Student: The target is a WH2 domain-containing protein from Actinomycetes, possibly just one domain of it, and the binder is a nanobody.

Target: MAYPDVVALLRTYLLPIVDPVEVVSRVPLPRPDQLVQIRRVGGTELRPVRDQPRVDVFCWAATDPAAWTLADLVRRSVHALAGTVLLGPTVYRVDETLGPRSLDDPPTGTPRVWMTFSVSVRADDAIAR

Starting nanobody: EVQLVESGGGLVQAGGSLRLSCAASGSTGESLVSRWYRQAPGKQRELVASIRFLGQTNYVDSVKGRFTISRDNAENTLYLQMNSLKPEDTAVYYCWDYRPGGNELGYWGQGTQVTVSS

Where is the site?

Tutor: It is mostly helical, spanning target residues T12 to I17 and T69 to L81, with strand residue T84 and loop residues D19, P20, L86 and L87 alongside. Numbering runs sequentially along each chain, with no antibody scheme. Every structure and binding effect we discuss is computed, not measured.

Student: The first trial is F53->I + Y98->P. The binder's F53, in CDR2, rests on target L73 and R76. Its Y98, in CDR3, lies against target Y13, P16 and I17 and hydrogen-bonds to the T12 and Y13 backbone. Does this variant hold on as well?

Tutor: No, its predicted hold is far weaker, and it has no reliable placement. Proline lacks tyrosine's ring and hydroxyl, which may matter, but either edit could be responsible.

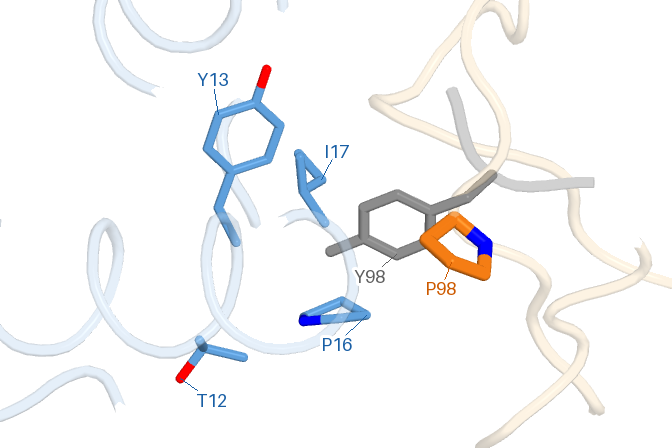
Y98->P beside target T12, Y13, P16 and I17, with the old side chain gray, the new one orange and target residues blue. Throughout, dashed lines are the polar contacts of just the one model drawn; the text follows the consensus of the predictions, so the two can differ.

Student: The binder's G101, in CDR3, only grazes target T84 and V85. How is binding affected by G101->P?

Tutor: Very negatively, in the prediction, with no dependable docking. There is little contact to lose, so proline may be restricting a loop shape that glycine allows.

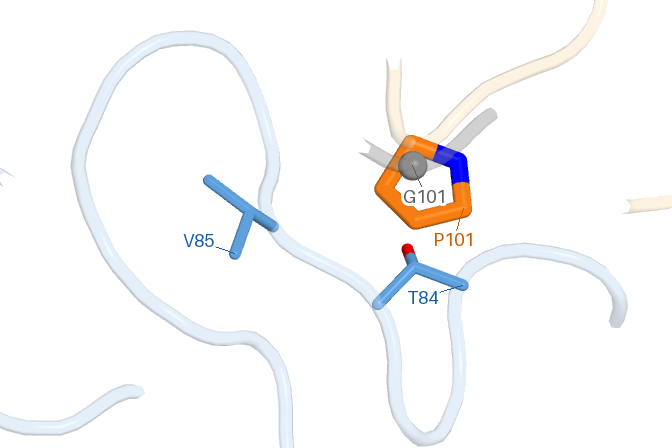
G101->P near target T84 and V85, with the variant laid onto the earlier pose.

Student: The binder's R35, in CDR1, forms a salt bridge with target D19 and a hydrogen bond to the P16 backbone. Its L54, in CDR2, touches target D72, L73 and R76. Before I order R35->Y + L54->Y, does it hurt binding?

Tutor: Yes, predicted binding suffers badly, and the placement becomes uncertain. Tyrosine cannot replace the charge at 35 and may be too bulky at 54, though the pair leaves the blame unresolved.

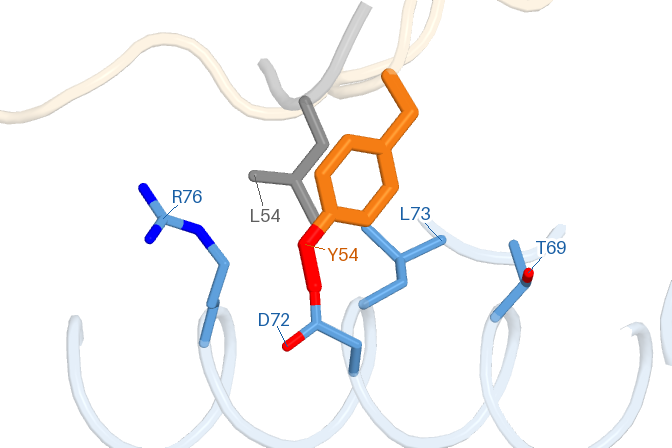
L54->Y beside target T69, D72, L73 and R76.

Student: With R35->L alone, changing that same partner of target P16 and D19, does the nanobody keep its grip?

Tutor: No, the modelled grip is much poorer, with no settled position. Leucine's side chain offers neither charge nor a hydrogen-bond donor, so the polar links of R35 probably matter.

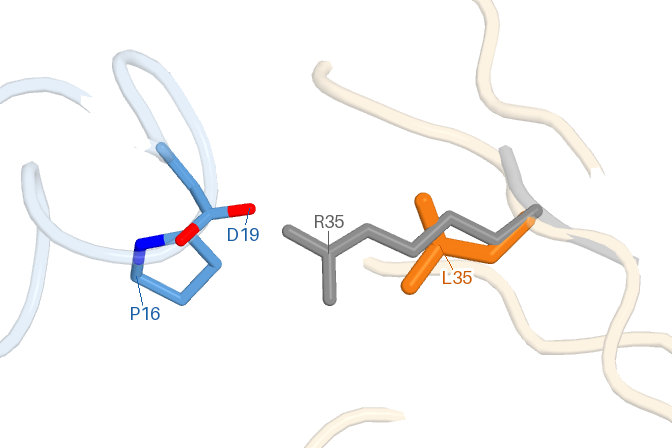
R35->L near target P16 and D19, with the variant laid onto the earlier pose.

Student: The binder's L32, in CDR1, nestles against target Y13 and I17. What does L32->Y do to binding?

Tutor: It is predicted to weaken it greatly, leaving no trustworthy arrangement. A large ring with a polar tip may not fit the hydrophobic space leucine occupies.

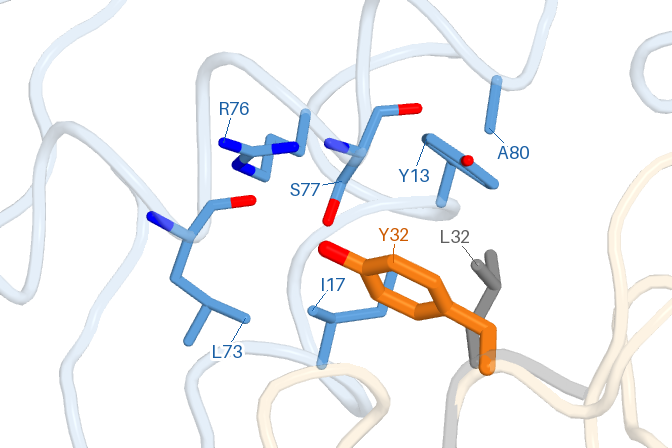
L32->Y among target Y13, I17, L73, R76, S77 and A80, with the variant laid onto the earlier pose.

Student: The binder's R52, in CDR2, hydrogen-bonds to the backbone of target I17 and D19 and leans on L73, while Y98 covers the helix around target Y13. Would R52->Q + Y98->L hurt?

Tutor: Yes, expected binding falls sharply, and no convincing complex emerges. Leucine is hydrophobic but cannot make tyrosine's side-chain hydrogen bonds. That is a plausible cause, although glutamine's part is unknown.

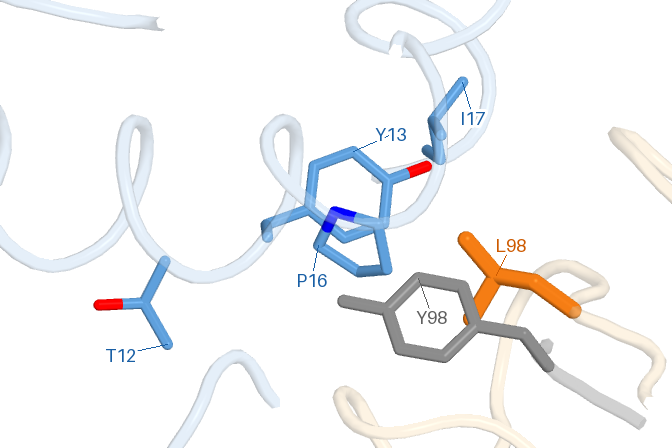
Y98->L beside target T12, Y13, P16 and I17.

Student: Next is R35->K + L105->I. The binder's R35 links to target P16 and D19, and its L105, in CDR3, touches target Y13 and L87. Does it hold as well?

Tutor: No, far less well by prediction. K35 keeps the P16 hydrogen bond but loses the salt bridge, I105 makes no lasting contact, and Y98 loses its bond to target T12. Even similar side chains may lack the necessary reach or shape, but neither edit is isolated.

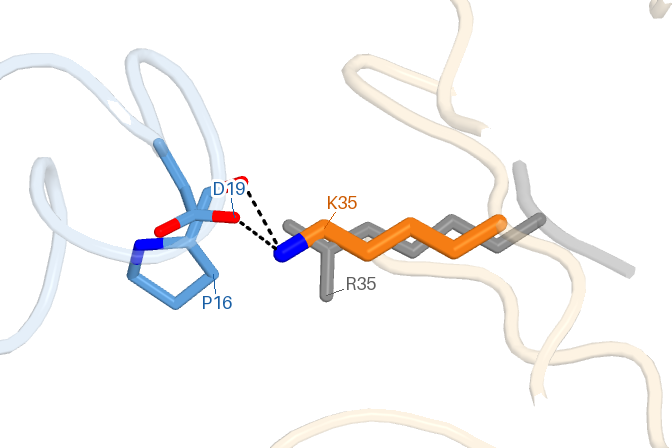
R35->K beside target P16 and D19.

Student: The binder's F53 sits on target L73 and R76, whereas its N58, in CDR2, has no stable contact. How does F53->L + N58->R affect binding?

Tutor: Positively, in the prediction, so this becomes the current lead. L53 retains contact with R76, and R58 gains a salt bridge and a backbone hydrogen bond with target D19. The binder's R52 also engages target V18, while Y98 loses its T12 bond. Another positive charge beside the acidic D19 may help, but the credit belongs to the pair.

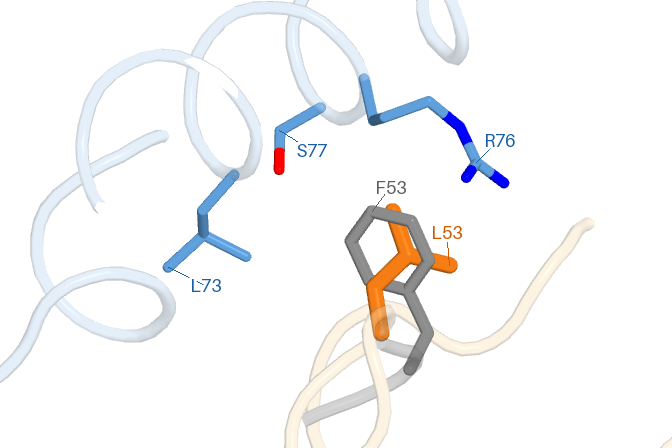
F53->L beside target L73, R76 and S77.

Student: In the current lead, V33 of CDR1 touches target I17, and L54 touches target D72, L73 and R76. Is V33->I + L54->I harmful?

Tutor: Yes, modelled binding suffers greatly. I33 still meets I17, but I54 keeps only L73. The binder also loses R58's salt bridge and R52's packing against V18. Branching nearer the backbone at 54, or extra bulk at 33, may shift CDR2.

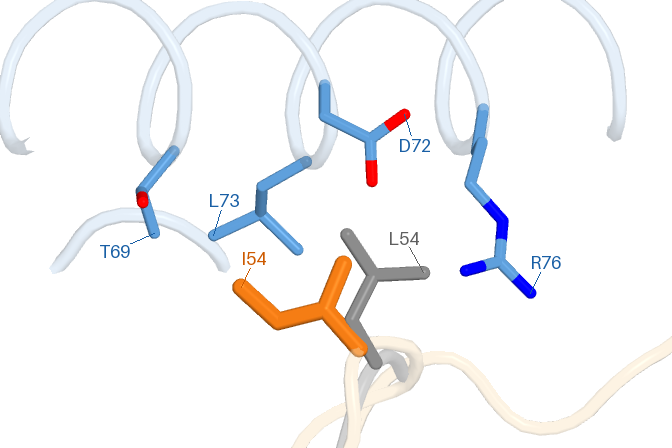
L54->I beside target T69, D72, L73 and R76.

Student: The binder's L32 still lies against target Y13 and I17. Does the current lead hold on as well with L32->Y?

Tutor: No, it is predicted to hold far less well, again without a credible placement. The same result in both backgrounds suggests that tyrosine fits poorly here.

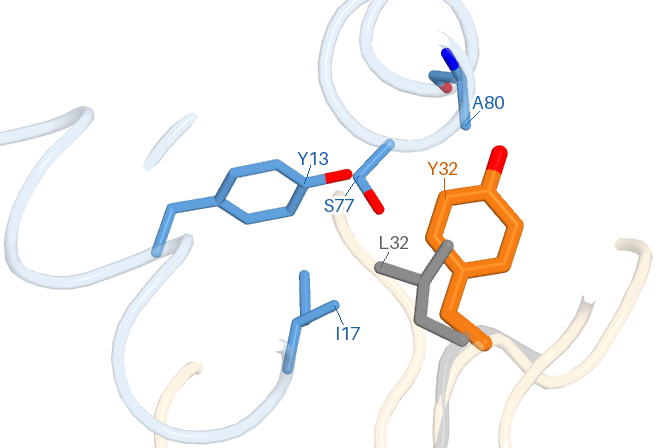
L32->Y near target Y13, I17, S77 and A80, with the variant laid onto the earlier pose.

Student: The binder's N103, in CDR3, has no persistent target contact. How does binding respond to N103->L?

Tutor: Predicted binding improves, and the edit joins the current lead. L103 makes no persistent contact either, and L54 loses its touch on target R76, so the contacts do not explain the gain.

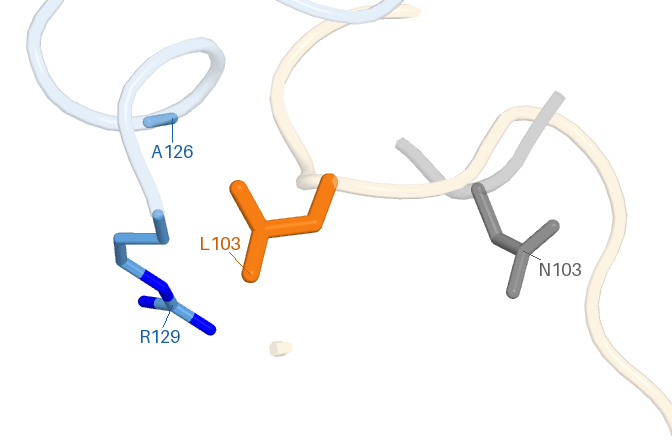
N103->L with target A126 and R129, and the old binder laid onto the new pose.

Student: Its neighbor G102 just brushes target V85. Before G102->V goes on the order sheet, does it hurt?

Tutor: No, it is essentially neutral in the prediction, and it is not kept. V102 also just brushes V85. The binder's L32 picks up target S77, and its P100 picks up target Y13 and L81, so added contacts need not bring a better result.

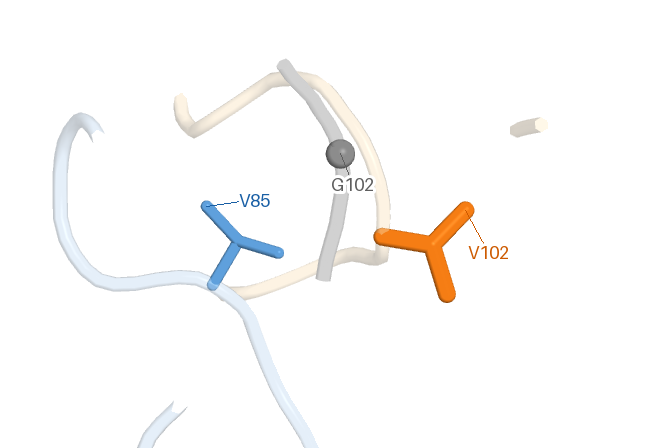
G102->V beside target V85.

Student: The binder's R58 now pairs with target D19 and rests on P20. Its Y98 bonds to the target's T12 and Y13 backbone and covers Y13, P16 and I17. Does R58->K + Y98->A hold as well?

Tutor: No, the computed hold is much weaker, and the docking is unresolved. Alanine removes the ring and hydroxyl, while lysine shortens the charged arm. Every Y98 replacement so far fares badly, but always alongside another edit.

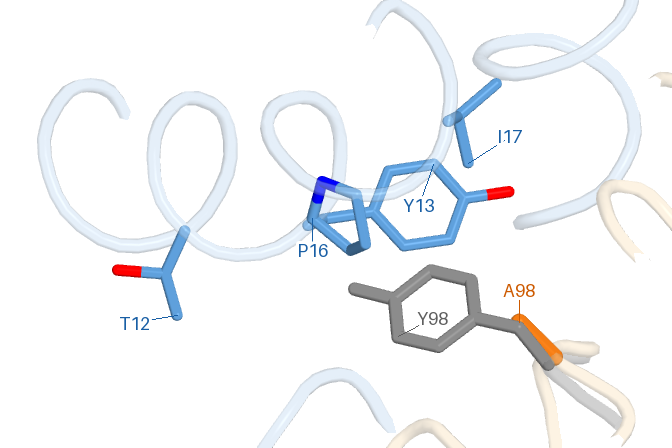
Y98->A beside target T12, Y13, P16 and I17.

Student: The binder's R52 hydrogen-bonds to the backbone of target I17, V18 and D19 and presses against V18 and L73. How is binding affected by R52->N?

Tutor: Positively, as modelled, and the current lead takes this edit. N52 keeps only the L73 contact, and the binder's E30 loses a salt bridge with target R76. However, L53 gains target L73 and L54 regains R76. A smaller residue may let CDR2 settle against the helix, outweighing the lost bonds.

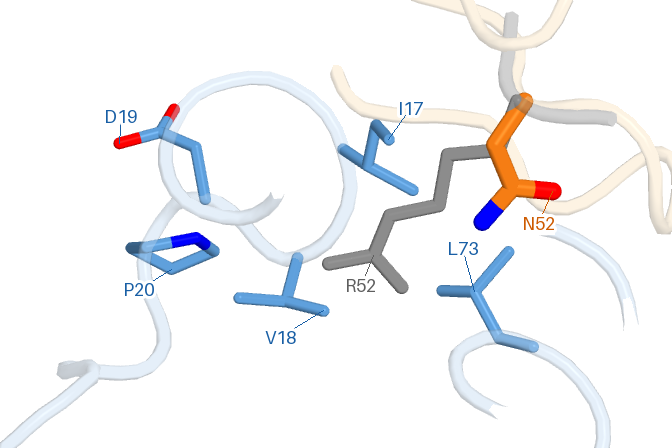
R52->N beside target I17, V18, D19, P20 and L73.

Student: So the binder's L53 now lies against target L73 and R76. Would L53->S cost binding?

Tutor: Yes, predicted binding drops steeply. S53 only skims those residues. Serine is probably too small and polar to cover L73 and the hydrocarbon stretch of R76, as leucine or phenylalanine can.

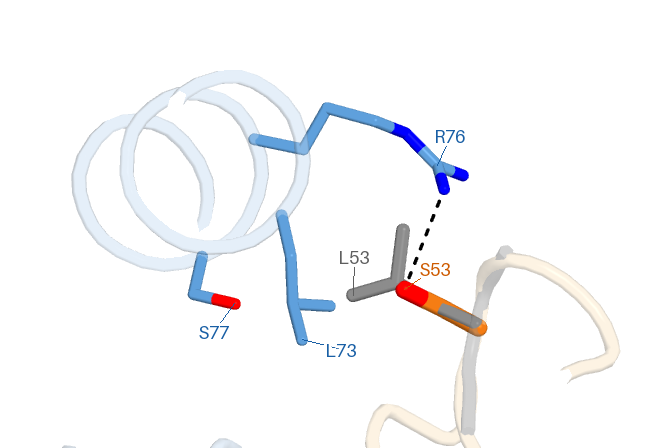
L53->S beside target L73, R76 and S77.

Student: The binder's N52 touches target L73, and its L105 touches target Y13 and L87. Does N52->F + L105->F hold on as well?

Tutor: No, its expected hold is far weaker. F52 meets target I17 instead of L73, and F105 has no sustained contact. Either ring may be too bulky for its position.

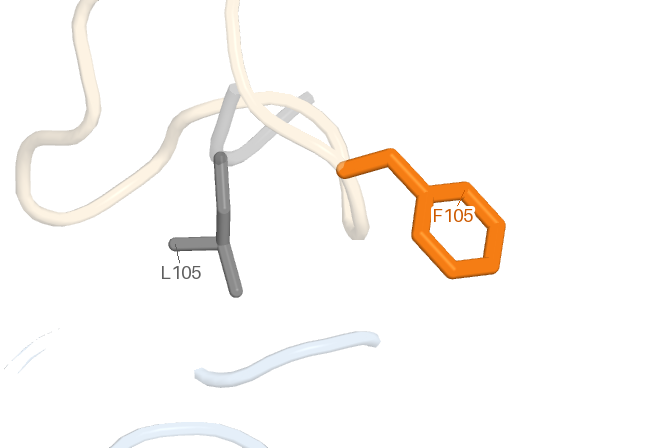
L105->F with the old binder laid onto the new pose and no target residue close enough to draw.

Student: Which design is best overall?

Tutor: The one carrying R52->N + F53->L + N58->R + N103->L. Its predicted binding is far better than the start's, and its interface is modelled with confidence.

Final nanobody: EVQLVESGGGLVQAGGSLRLSCAASGSTGESLVSRWYRQAPGKQRELVASINLLGQTRYVDSVKGRFTISRDNAENTLYLQMNSLKPEDTAVYYCWDYRPGGLELGYWGQGTQVTVSS

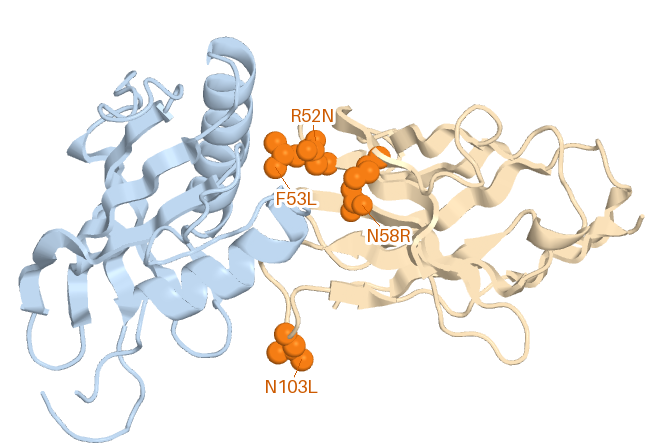
The final complex, with the target pale blue, the binder pale orange and side chains that differ from the start as orange spheres.

Student: What does this target want from a binder?

Tutor: The predictions favor hydrophobic cover on both helices and positive charge beside D19. Around target Y13, P16 and I17, that means the binder's L32, V33 and Y98, whose hydrogen bond reaches the Y13 backbone. Its L105 spans target Y13 and L87, and its P100 meets target A80 and T84.

At target L73 and R76, they favor leucines at binder positions 53 and 54, beside a compact asparagine at 52. At target D19, they favor arginines at binder positions 35 and 58. Leucine at 103 is preferred too, for no clear reason.

Single edits argue against tyrosine at 32, leucine at 35, serine at 53 and proline at 101. Replacing V33, L54, Y98 or L105, shortening either arginine to lysine, or putting phenylalanine at 52 also looks risky, though that evidence comes only from paired edits.